Binder design against a jacalin-type lectin domain-containing protein

The target is a jacalin-type lectin domain-containing protein from Bifidobacterium.

Target sequence: MIKSQYGTVTGVKSGKIAQISINWKSASADSWGSGQFGTIPEGWRPAVVTHGTWSGRDGGSQRDFILETNGNFRYANCGAVQNSGTFSGTMTYILA

Starting binder: SLTEDQAKTFVDGNITYTYDYDPNGELVVEVVDENGFTMVKIPKEDDVISDNDSDEEILAKLKEAYEEEKAEQ

Folding the sequences together gives this model.
């Protein structure tokens, strides 16, 4: 049985437009902490480095989602005290 | 077998299941189909793939994870 302990990144595309959805169960609560989602498959990588943020409503500090052109995908806390709980977000971008 | 020396990638119809370990030794599973992809990361302590798993067992575990995720949409 495979358990999804960190969460998921799910992507779809249409033509040159891709959309990814992030649902993450555990994130660093450190003020400038960070974490790795993983490497997005070829075919879903962006033409330029793409940034996003979470869409939570808990009033916590923001996280920068960074998707690089080589597929590396990560988040970085943007200062302030962070909640350690779950978060989610959606990013829409142009495919390479 | 499902793959030659490529125990990391399995094709079942139009769905491709791939697993690999990141630099920290944590399992990353990617499932790609005609509609998109899903990627999950599993902590080391929860790694479900056994050293003794056959290719068929590994594929079954990957398919279960994908189907479970789809059912939660």
């Amino acid at each position: 049985m495979i358990k999804s302990q960190y969460g998921t990144v799910t992507g779809v595309k249409s033509g040159k437009i891709a959309q990814i959805s992030i649902n993450w169960k555990s994130a660093s609560a450190d003020s400038w902490g960070s974490g790795q989602f993983g490497t997005i498959p070829e075919g879903w990588r962006p033409a330029v480095v793409t940034h996003g943020t979470w869409s939570g409503r808990d009033g916590g500090s923001q996280r920068d989602f960074i998707l690089e052109t080589n597929g590396n995908f990560r988040y970085a806390n943007c200062g302030a005290v962070q909640n350690s709980g779950t978060f989610s977000g959606t990013m829409t971008y142009i495919l390479a | 077998s499902l793959t030659e020396d490529q125990a990391k990638t399995f094709v079942d119809g139009n769905i491709t299941y791939t697993y690999d370990y990141d630099p920290n030794g944590e399992l990353v599973v990617e499932v790609v189909d005609e509609n998109g992809f899903t990627m999950v990361k599993i902590p080391k302590e929860d790694d479900v793939i056994s050293d003794n798993d056959s290719d068929e067992e590994i594929l079954a575990k990957l398919k279960e994870a994908y189907e479970e995720e789809k059912a939660e949409q």

Nothing here comes from a binding measurement; every structure and outcome is a prediction.

1. The first mutant puts arginine in place of both Lys41 and Ile42 on a binder strand. Lys41 pairs backbone to backbone with target Tyr6, rests against it and hydrogen-bonds to the backbone of target Gln36; Ile42 touches target Ile2. Predicted binding is much weaker than for the starting design, which stays the current lead. No reliable complex emerges. Burying a charge at 42 could be the trouble, but the two changes cannot be separated.

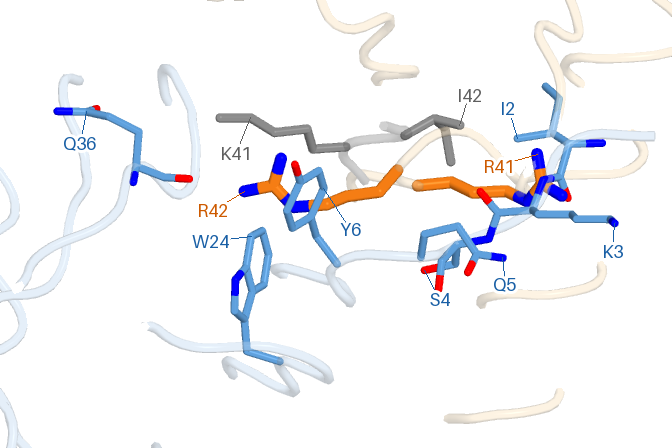
Arginine in place of Lys41 and Ile42, overlaid on the earlier pose near target Ile2, Tyr6 and Gln36, with old side chains gray, new ones orange and target residues blue. These views use one predicted model apiece and draw its polar contacts as dashes; the text counts only contacts that most of the models share.

2. Next comes lysine in place of Phe37, with methionine in place of Glu64. Binder Phe37 sits among target Val9, Thr10, Gly11, Ile20, Ile40, Pro41 and Trp44 and shares a backbone hydrogen bond with Gly11. Glu64, on the binder's helix, only grazes target Met1. This mutant is expected to be a much weaker binder. It has no dependable pose, probably because a charged amine suits that largely hydrophobic pocket poorly, though the methionine may contribute.

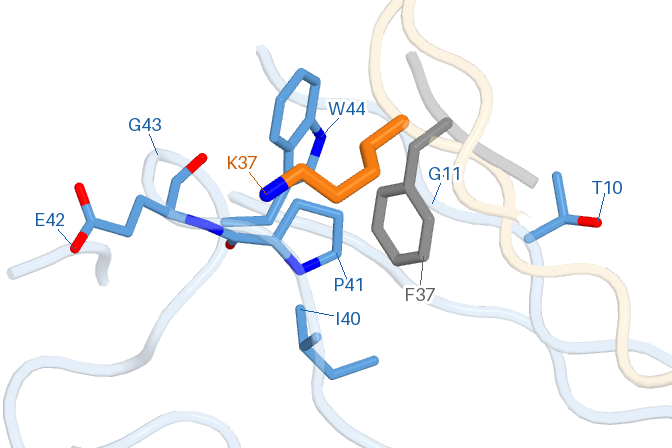
Lysine in place of Phe37, overlaid on the earlier pose beside target Ile40, Pro41 and Trp44.

3. On another binder strand, asparagine goes in place of Glu26 and isoleucine in place of Glu30. Glu26 touches and hydrogen-bonds to target Tyr6, while Glu30 lies against target Pro41. The pair is predicted to strengthen binding greatly, and this becomes the current lead. Asn26 still touches Tyr6, without the hydrogen bond, Ile30 meets Pro41, and binder Lys41 gains a backbone hydrogen bond with target Gly7. A proline ring plausibly prefers isoleucine to a carboxylate, but either change could supply the gain.

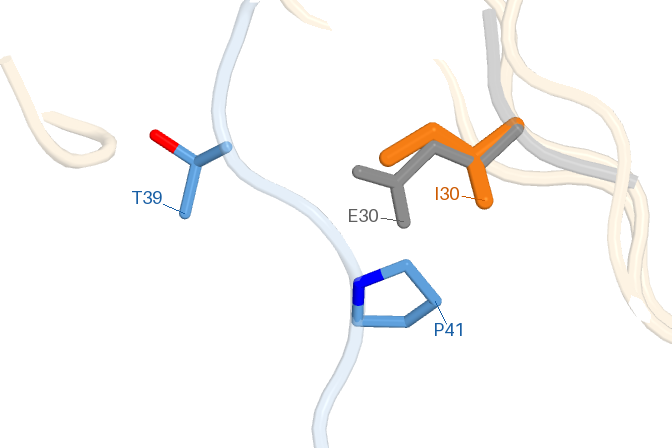
Isoleucine in place of Glu30, with target Thr39 and Pro41.

4. This mutant has tyrosine in place of Pro43, a binder loop residue nestled against target Ser4, Gln5 and Tyr6. Predicted binding is far weaker than for the current lead. With no trustworthy pose there are no new contacts to interpret. Proline restricts the backbone, so it may hold the loop in a shape that fits this stretch of target.

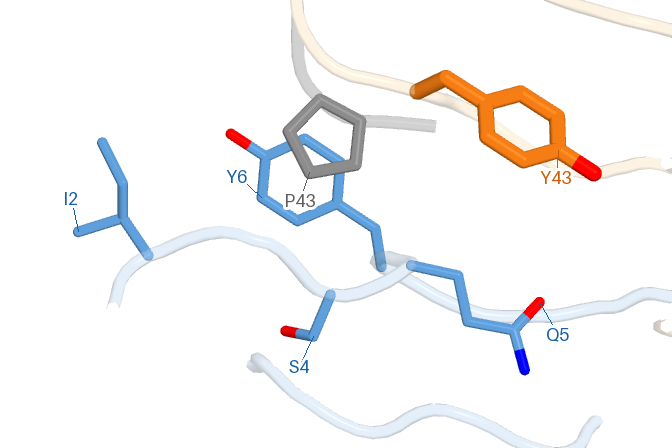
Tyrosine in place of Pro43, overlaid on the earlier pose near target Ser4, Gln5 and Tyr6.

5. In the binder's helix, valine goes in place of Ala65, which has no consistent target contact in the current lead. The mutant is expected to be a stronger binder, and the change is carried forward. Val65 also lacks a consistent contact, although binder Thr38 now touches target Thr10. The contacts do not really explain the gain; the larger side chain might improve packing within the binder.

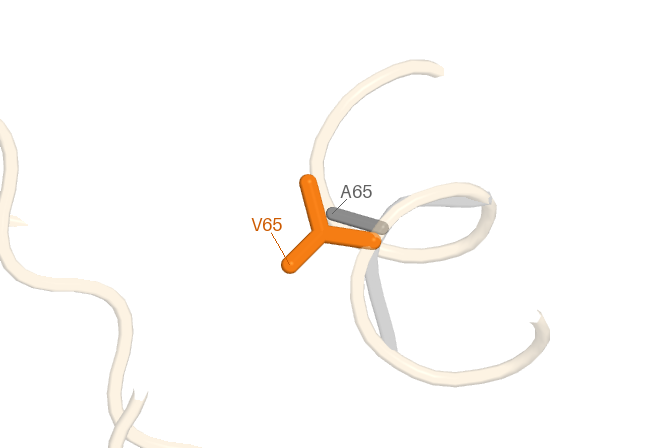
Valine in place of Ala65, with no target residue near enough to draw.

6. Here the binder gets threonine in place of Phe37, whose ring occupies the pocket lined by target Val9, Ile20, Ile40, Pro41 and Trp44. That one change is predicted to weaken binding severely. The complex can no longer be placed with confidence. Since nothing else differs, the loss belongs to position 37, where threonine is presumably too small and polar to replace the ring.

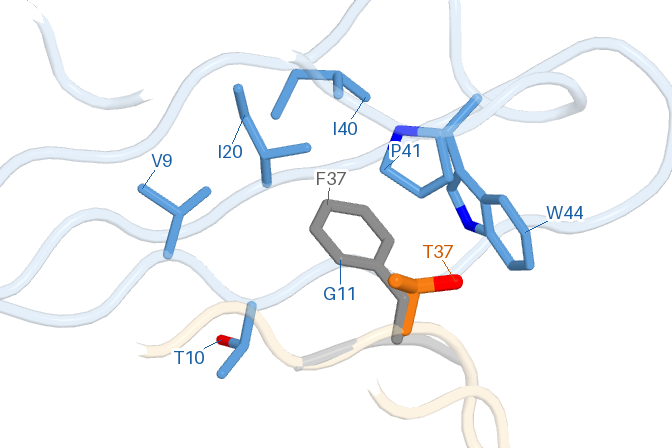
Threonine in place of Phe37, overlaid on the earlier pose among target Val9, Ile20, Ile40, Pro41 and Trp44.

7. This mutant combines glutamate in place of Gly36 with leucine in place of Glu69. Gly36 only brushes target Gly11, Val12 and Trp44, while Glu69 hydrogen-bonds to target Gln5 and Thr8. Predicted binding is stronger, so both changes join the current lead. Glu36 rests on target Val12, and Leu69 trades the hydrogen bonds for contact with target Ile2. Binder Asn35 gains packing and a backbone hydrogen bond with target Lys13, and binder Val40 meets target Thr8. Longer strand pairing and added nonpolar contact could both help.

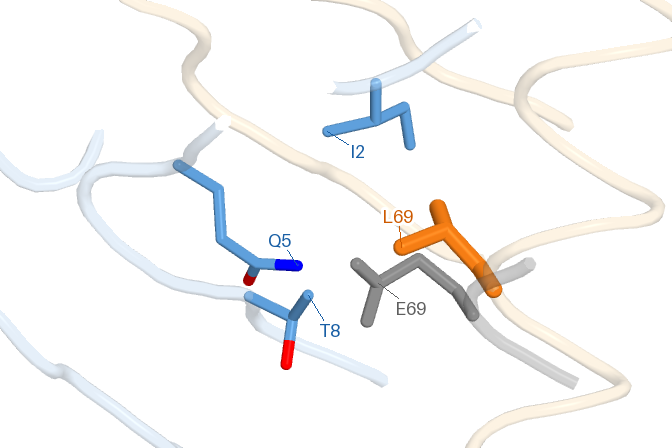
Leucine in place of Glu69, with target Ile2, Gln5 and Thr8.

8. Now the binder carries methionine in place of Val32 and lysine in place of Phe37. Val32 touches target Pro41 and Trp44, both also part of the pocket around the binder's Phe37. The result is expected to be a far weaker binder. No convincing pose is found. Loss of the ring is the likely cause, given mutants 2 and 6, so little can be said about Met32.

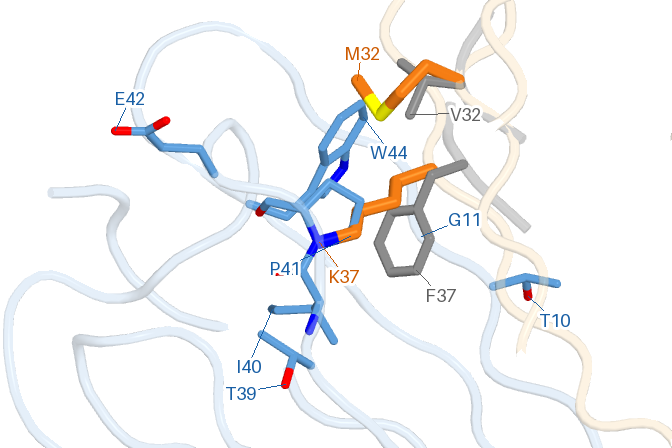
Lysine in place of Phe37 and methionine in place of Val32, overlaid on the earlier pose near target Ile40, Pro41 and Trp44.

9. Tyrosine in place of Thr38 comes with asparagine in place of Ile42. Thr38 lies against target Thr10, whereas Ile42 only skims target Ile2, Ser4 and Tyr6. Together they are predicted to weaken binding greatly. Tyr38 keeps the Thr10 contact and Asn42 hardly reaches target Gln5, but binder Val32, Glu36 and Pro43 lose their contacts with target Trp44, Val12 and Tyr6, respectively. Such scattered losses suggest that Ile42 may support the binder's own fold, although the tyrosine could share the blame.

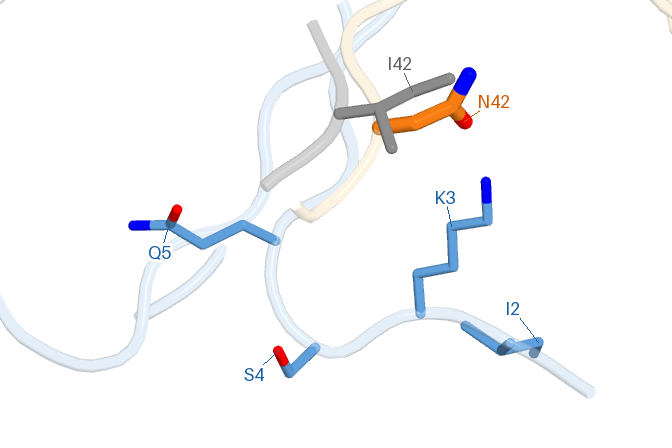
Asparagine in place of Ile42, with target Ile2, Lys3, Ser4 and Gln5.

10. The changes here are asparagine in place of both Lys41 and Glu72. Lys41 pairs with the backbone of target Tyr6 and Gly7, touches target Tyr6 and Trp24, and hydrogen-bonds to the backbone of target Gln36. Glu72 hydrogen-bonds to target Gln5. Predicted binding is weaker. Asn41 preserves the pairing and packing, but the bonds to Gln36 and Gln5 disappear, as does binder Val32's contact with target Trp44. The shorter side chains probably cannot reach their former partners.

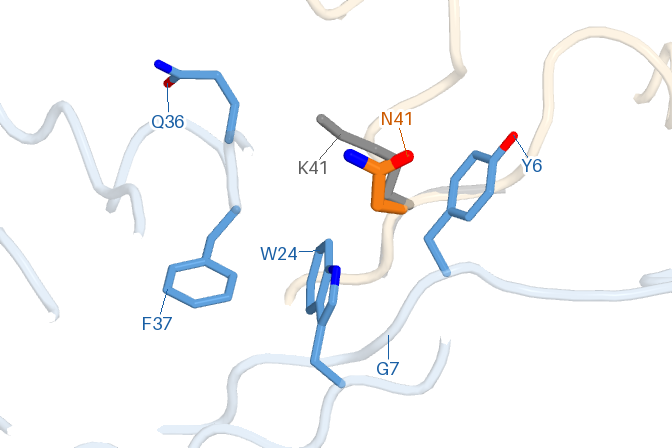
Asparagine in place of Lys41, with target Tyr6, Gly7, Trp24 and Gln36.

11. This mutant has serine in place of Glu36, which rests on target Val12, and phenylalanine in place of Lys41, which engages target Tyr6, Gly7, Trp24 and Gln36. It is expected to be a weaker binder. Phe41 keeps the backbone pairing and adds packing against target Gly7 and the target's own Phe37, but loses the Gln36 bond. Ser36 makes only glancing contact. Binder Met39 and Leu69 gain contacts, while Ile30, Val32 and Asn35 lose some. The added packing apparently does not repay the losses.

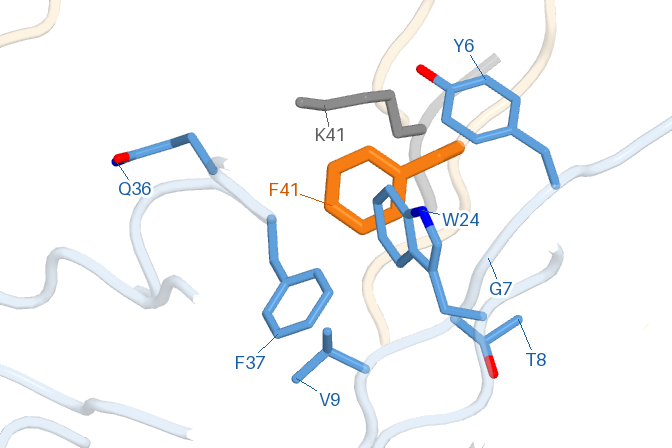
Phenylalanine in place of Lys41, with target Tyr6, Gly7, Trp24, Gln36 and Phe37.

12. The helix receives glycine in place of Val65 and leucine in place of Glu68. In the current lead, Val65 touches target Ile2, and Glu68 lies against target Met1 and Ile2, hydrogen-bonding to their backbone. The changes are predicted to weaken binding. Gly65 scarcely reaches the target, and Leu68 retains only packing with Met1. Binder Lys61 and Glu64 leave Met1, and Leu69 shifts from target Ile2 to Thr8. Lost hydrogen bonds and a helix loosened by glycine are both plausible causes.

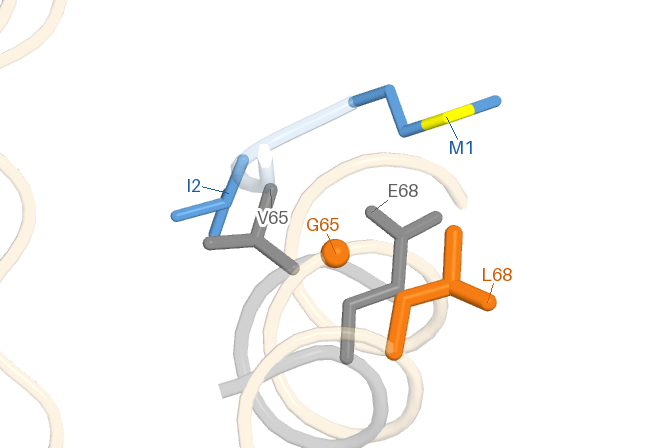
Leucine in place of Glu68 and glycine in place of Val65, with target Met1 and Ile2.

13. Tryptophan in place of Pro43 is paired with isoleucine in place of Glu68. The proline contacts target Ser4, Gln5 and Tyr6, and the glutamate holds target Met1 and Ile2. Predicted binding is weaker than for the current lead. Trp43 keeps the proline's neighbors, so bulk alone is unlikely to explain mutant 4. Ile68 loses the hydrogen bonds and only grazes Ile2. Binder Ile42 gains contact with Ile2 as Leu69 loses it, and Asn26 leaves target Tyr6. Either a looser loop or the missing bonds could be responsible.

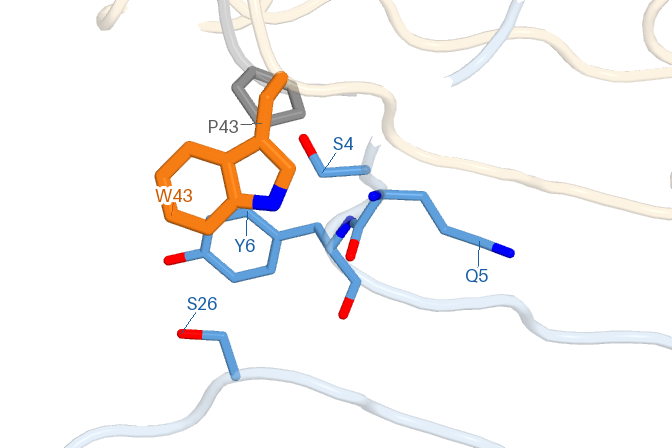
Tryptophan in place of Pro43, with target Ser4, Gln5, Tyr6 and Ser26.

14. This time phenylalanine goes in place of Asn35 and histidine in place of Val40. Asn35 touches target Lys13 and pairs with its backbone; Val40 contacts target Gln5 and Thr8. The mutant is expected to be a weaker binder. Phe35 keeps only the backbone bond, while His40 touches and hydrogen-bonds to Thr8. Binder Leu69 picks up Gln5, but Thr38 loses target Thr10, and Val48 and Lys61 lose target Met1. The new hydrogen bond seems not to offset the lost packing.

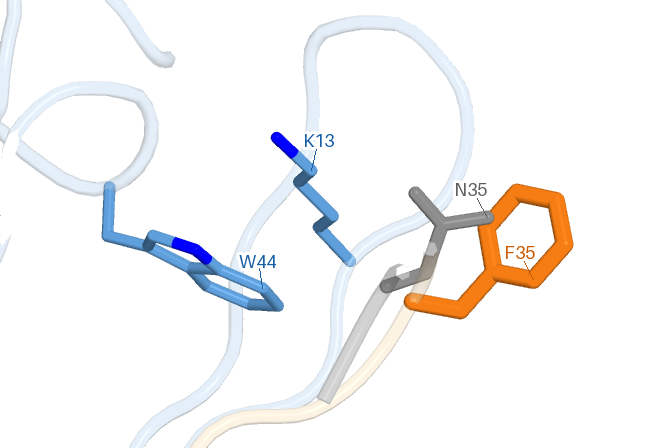
Phenylalanine in place of Asn35, with target Lys13 and Trp44.

15. The binder takes valine in place of Met39 and glutamine in place of Ile42. Met39 pairs with the backbone of target Val9 and fits against target Val9, Phe37 and Gly38; Ile42 has only marginal contacts. This combination is predicted to weaken binding sharply. Val39 keeps the backbone bond but none of the packing, and Gln42 remains peripheral. Binder Phe37 and Thr38 lose target Thr10, and Asn35 loses its packing with target Lys13. Valine is probably too short, though a polar residue at 42 may matter as much.

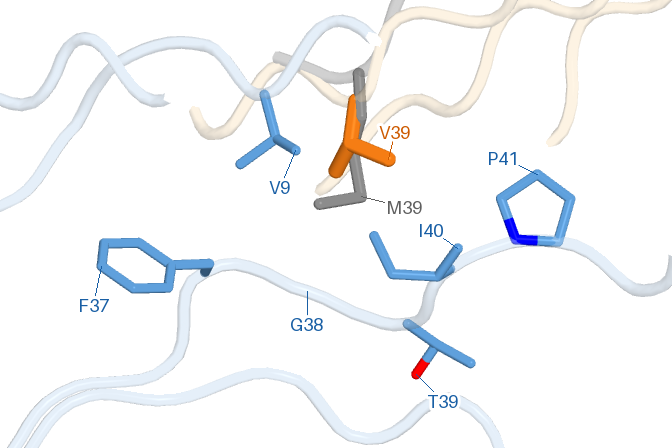
Valine in place of Met39, with target Val9, Phe37 and Gly38.

16. Serine in place of Ile42 accompanies alanine in place of Glu72. Ile42 lightly brushes target Ile2, Ser4 and Tyr6, and Glu72 hydrogen-bonds to target Gln5. Predicted binding is much weaker. Ser42 just reaches Tyr6, and Ala72 has no lasting contact. Binder Gln73 gains packing and a hydrogen bond with target Thr8, but Asn26, Val32 and Phe37 of the binder lose target Tyr6, Pro41 and Thr10, respectively. Mutant 10 also drops the Gln5 bond at less cost, which points toward a structural role for Ile42 without proving it.

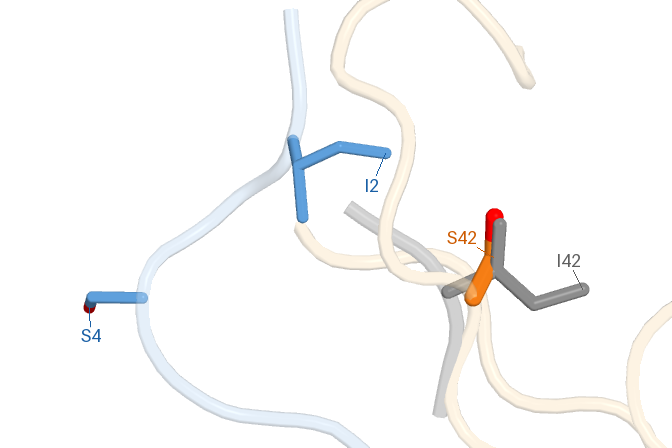
Serine in place of Ile42, with target Ile2 and Ser4.

The best design overall is mutant 7, which carries Asn26, Ile30, Glu36, Val65 and Leu69 and is expected to be a much stronger binder than the start. Its interface is predicted with confidence.

Final binder: SLTEDQAKTFVDGNITYTYDYDPNGNLVVIVVDENEFTMVKIPKEDDVISDNDSDEEILAKLKEVYEELKAEQ

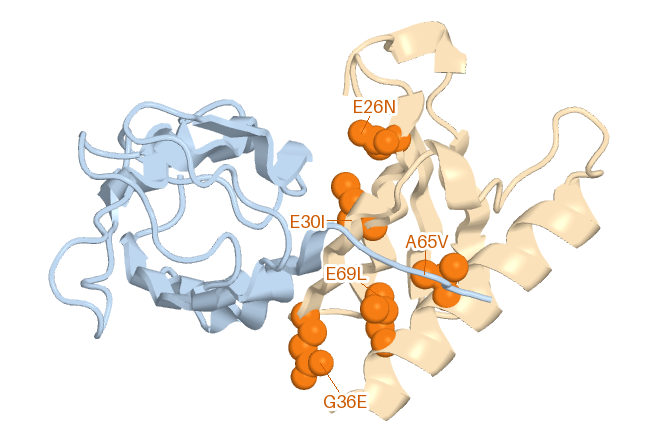
The whole final complex, with the target pale blue, the binder pale orange and side chains that differ from the start as orange spheres.

For this target, the predictions favor a binder strand and adjoining loop whose backbone pairs with target Tyr6, Gly7, Val9, Gly11 and Lys13. The clearest side-chain preferences, each tested alone, are binder Phe37 in the hydrophobic pocket, Pro43 beside target Ser4 to Tyr6, and valine over alanine at 65.

Paired changes give less certain guidance. They favor a long nonpolar side chain at binder position 39, lysine at 41 to reach target Gln36, and isoleucine at 42 despite its slight target contact. Binder Asn26 with Ile30 suits target Tyr6 and Pro41, and binder Glu36 with Leu69 suits target Val12 and Ile2. On the binder's helix, Glu68 and Glu72 appear worth keeping for their hydrogen bonds to the target's first few residues.

The predictions argue against small polar or charged residues at binder position 37, polar or charged ones at 42, aromatics at 43, and giving up the hydrogen bonds at 41 and 68 for hydrophobic bulk.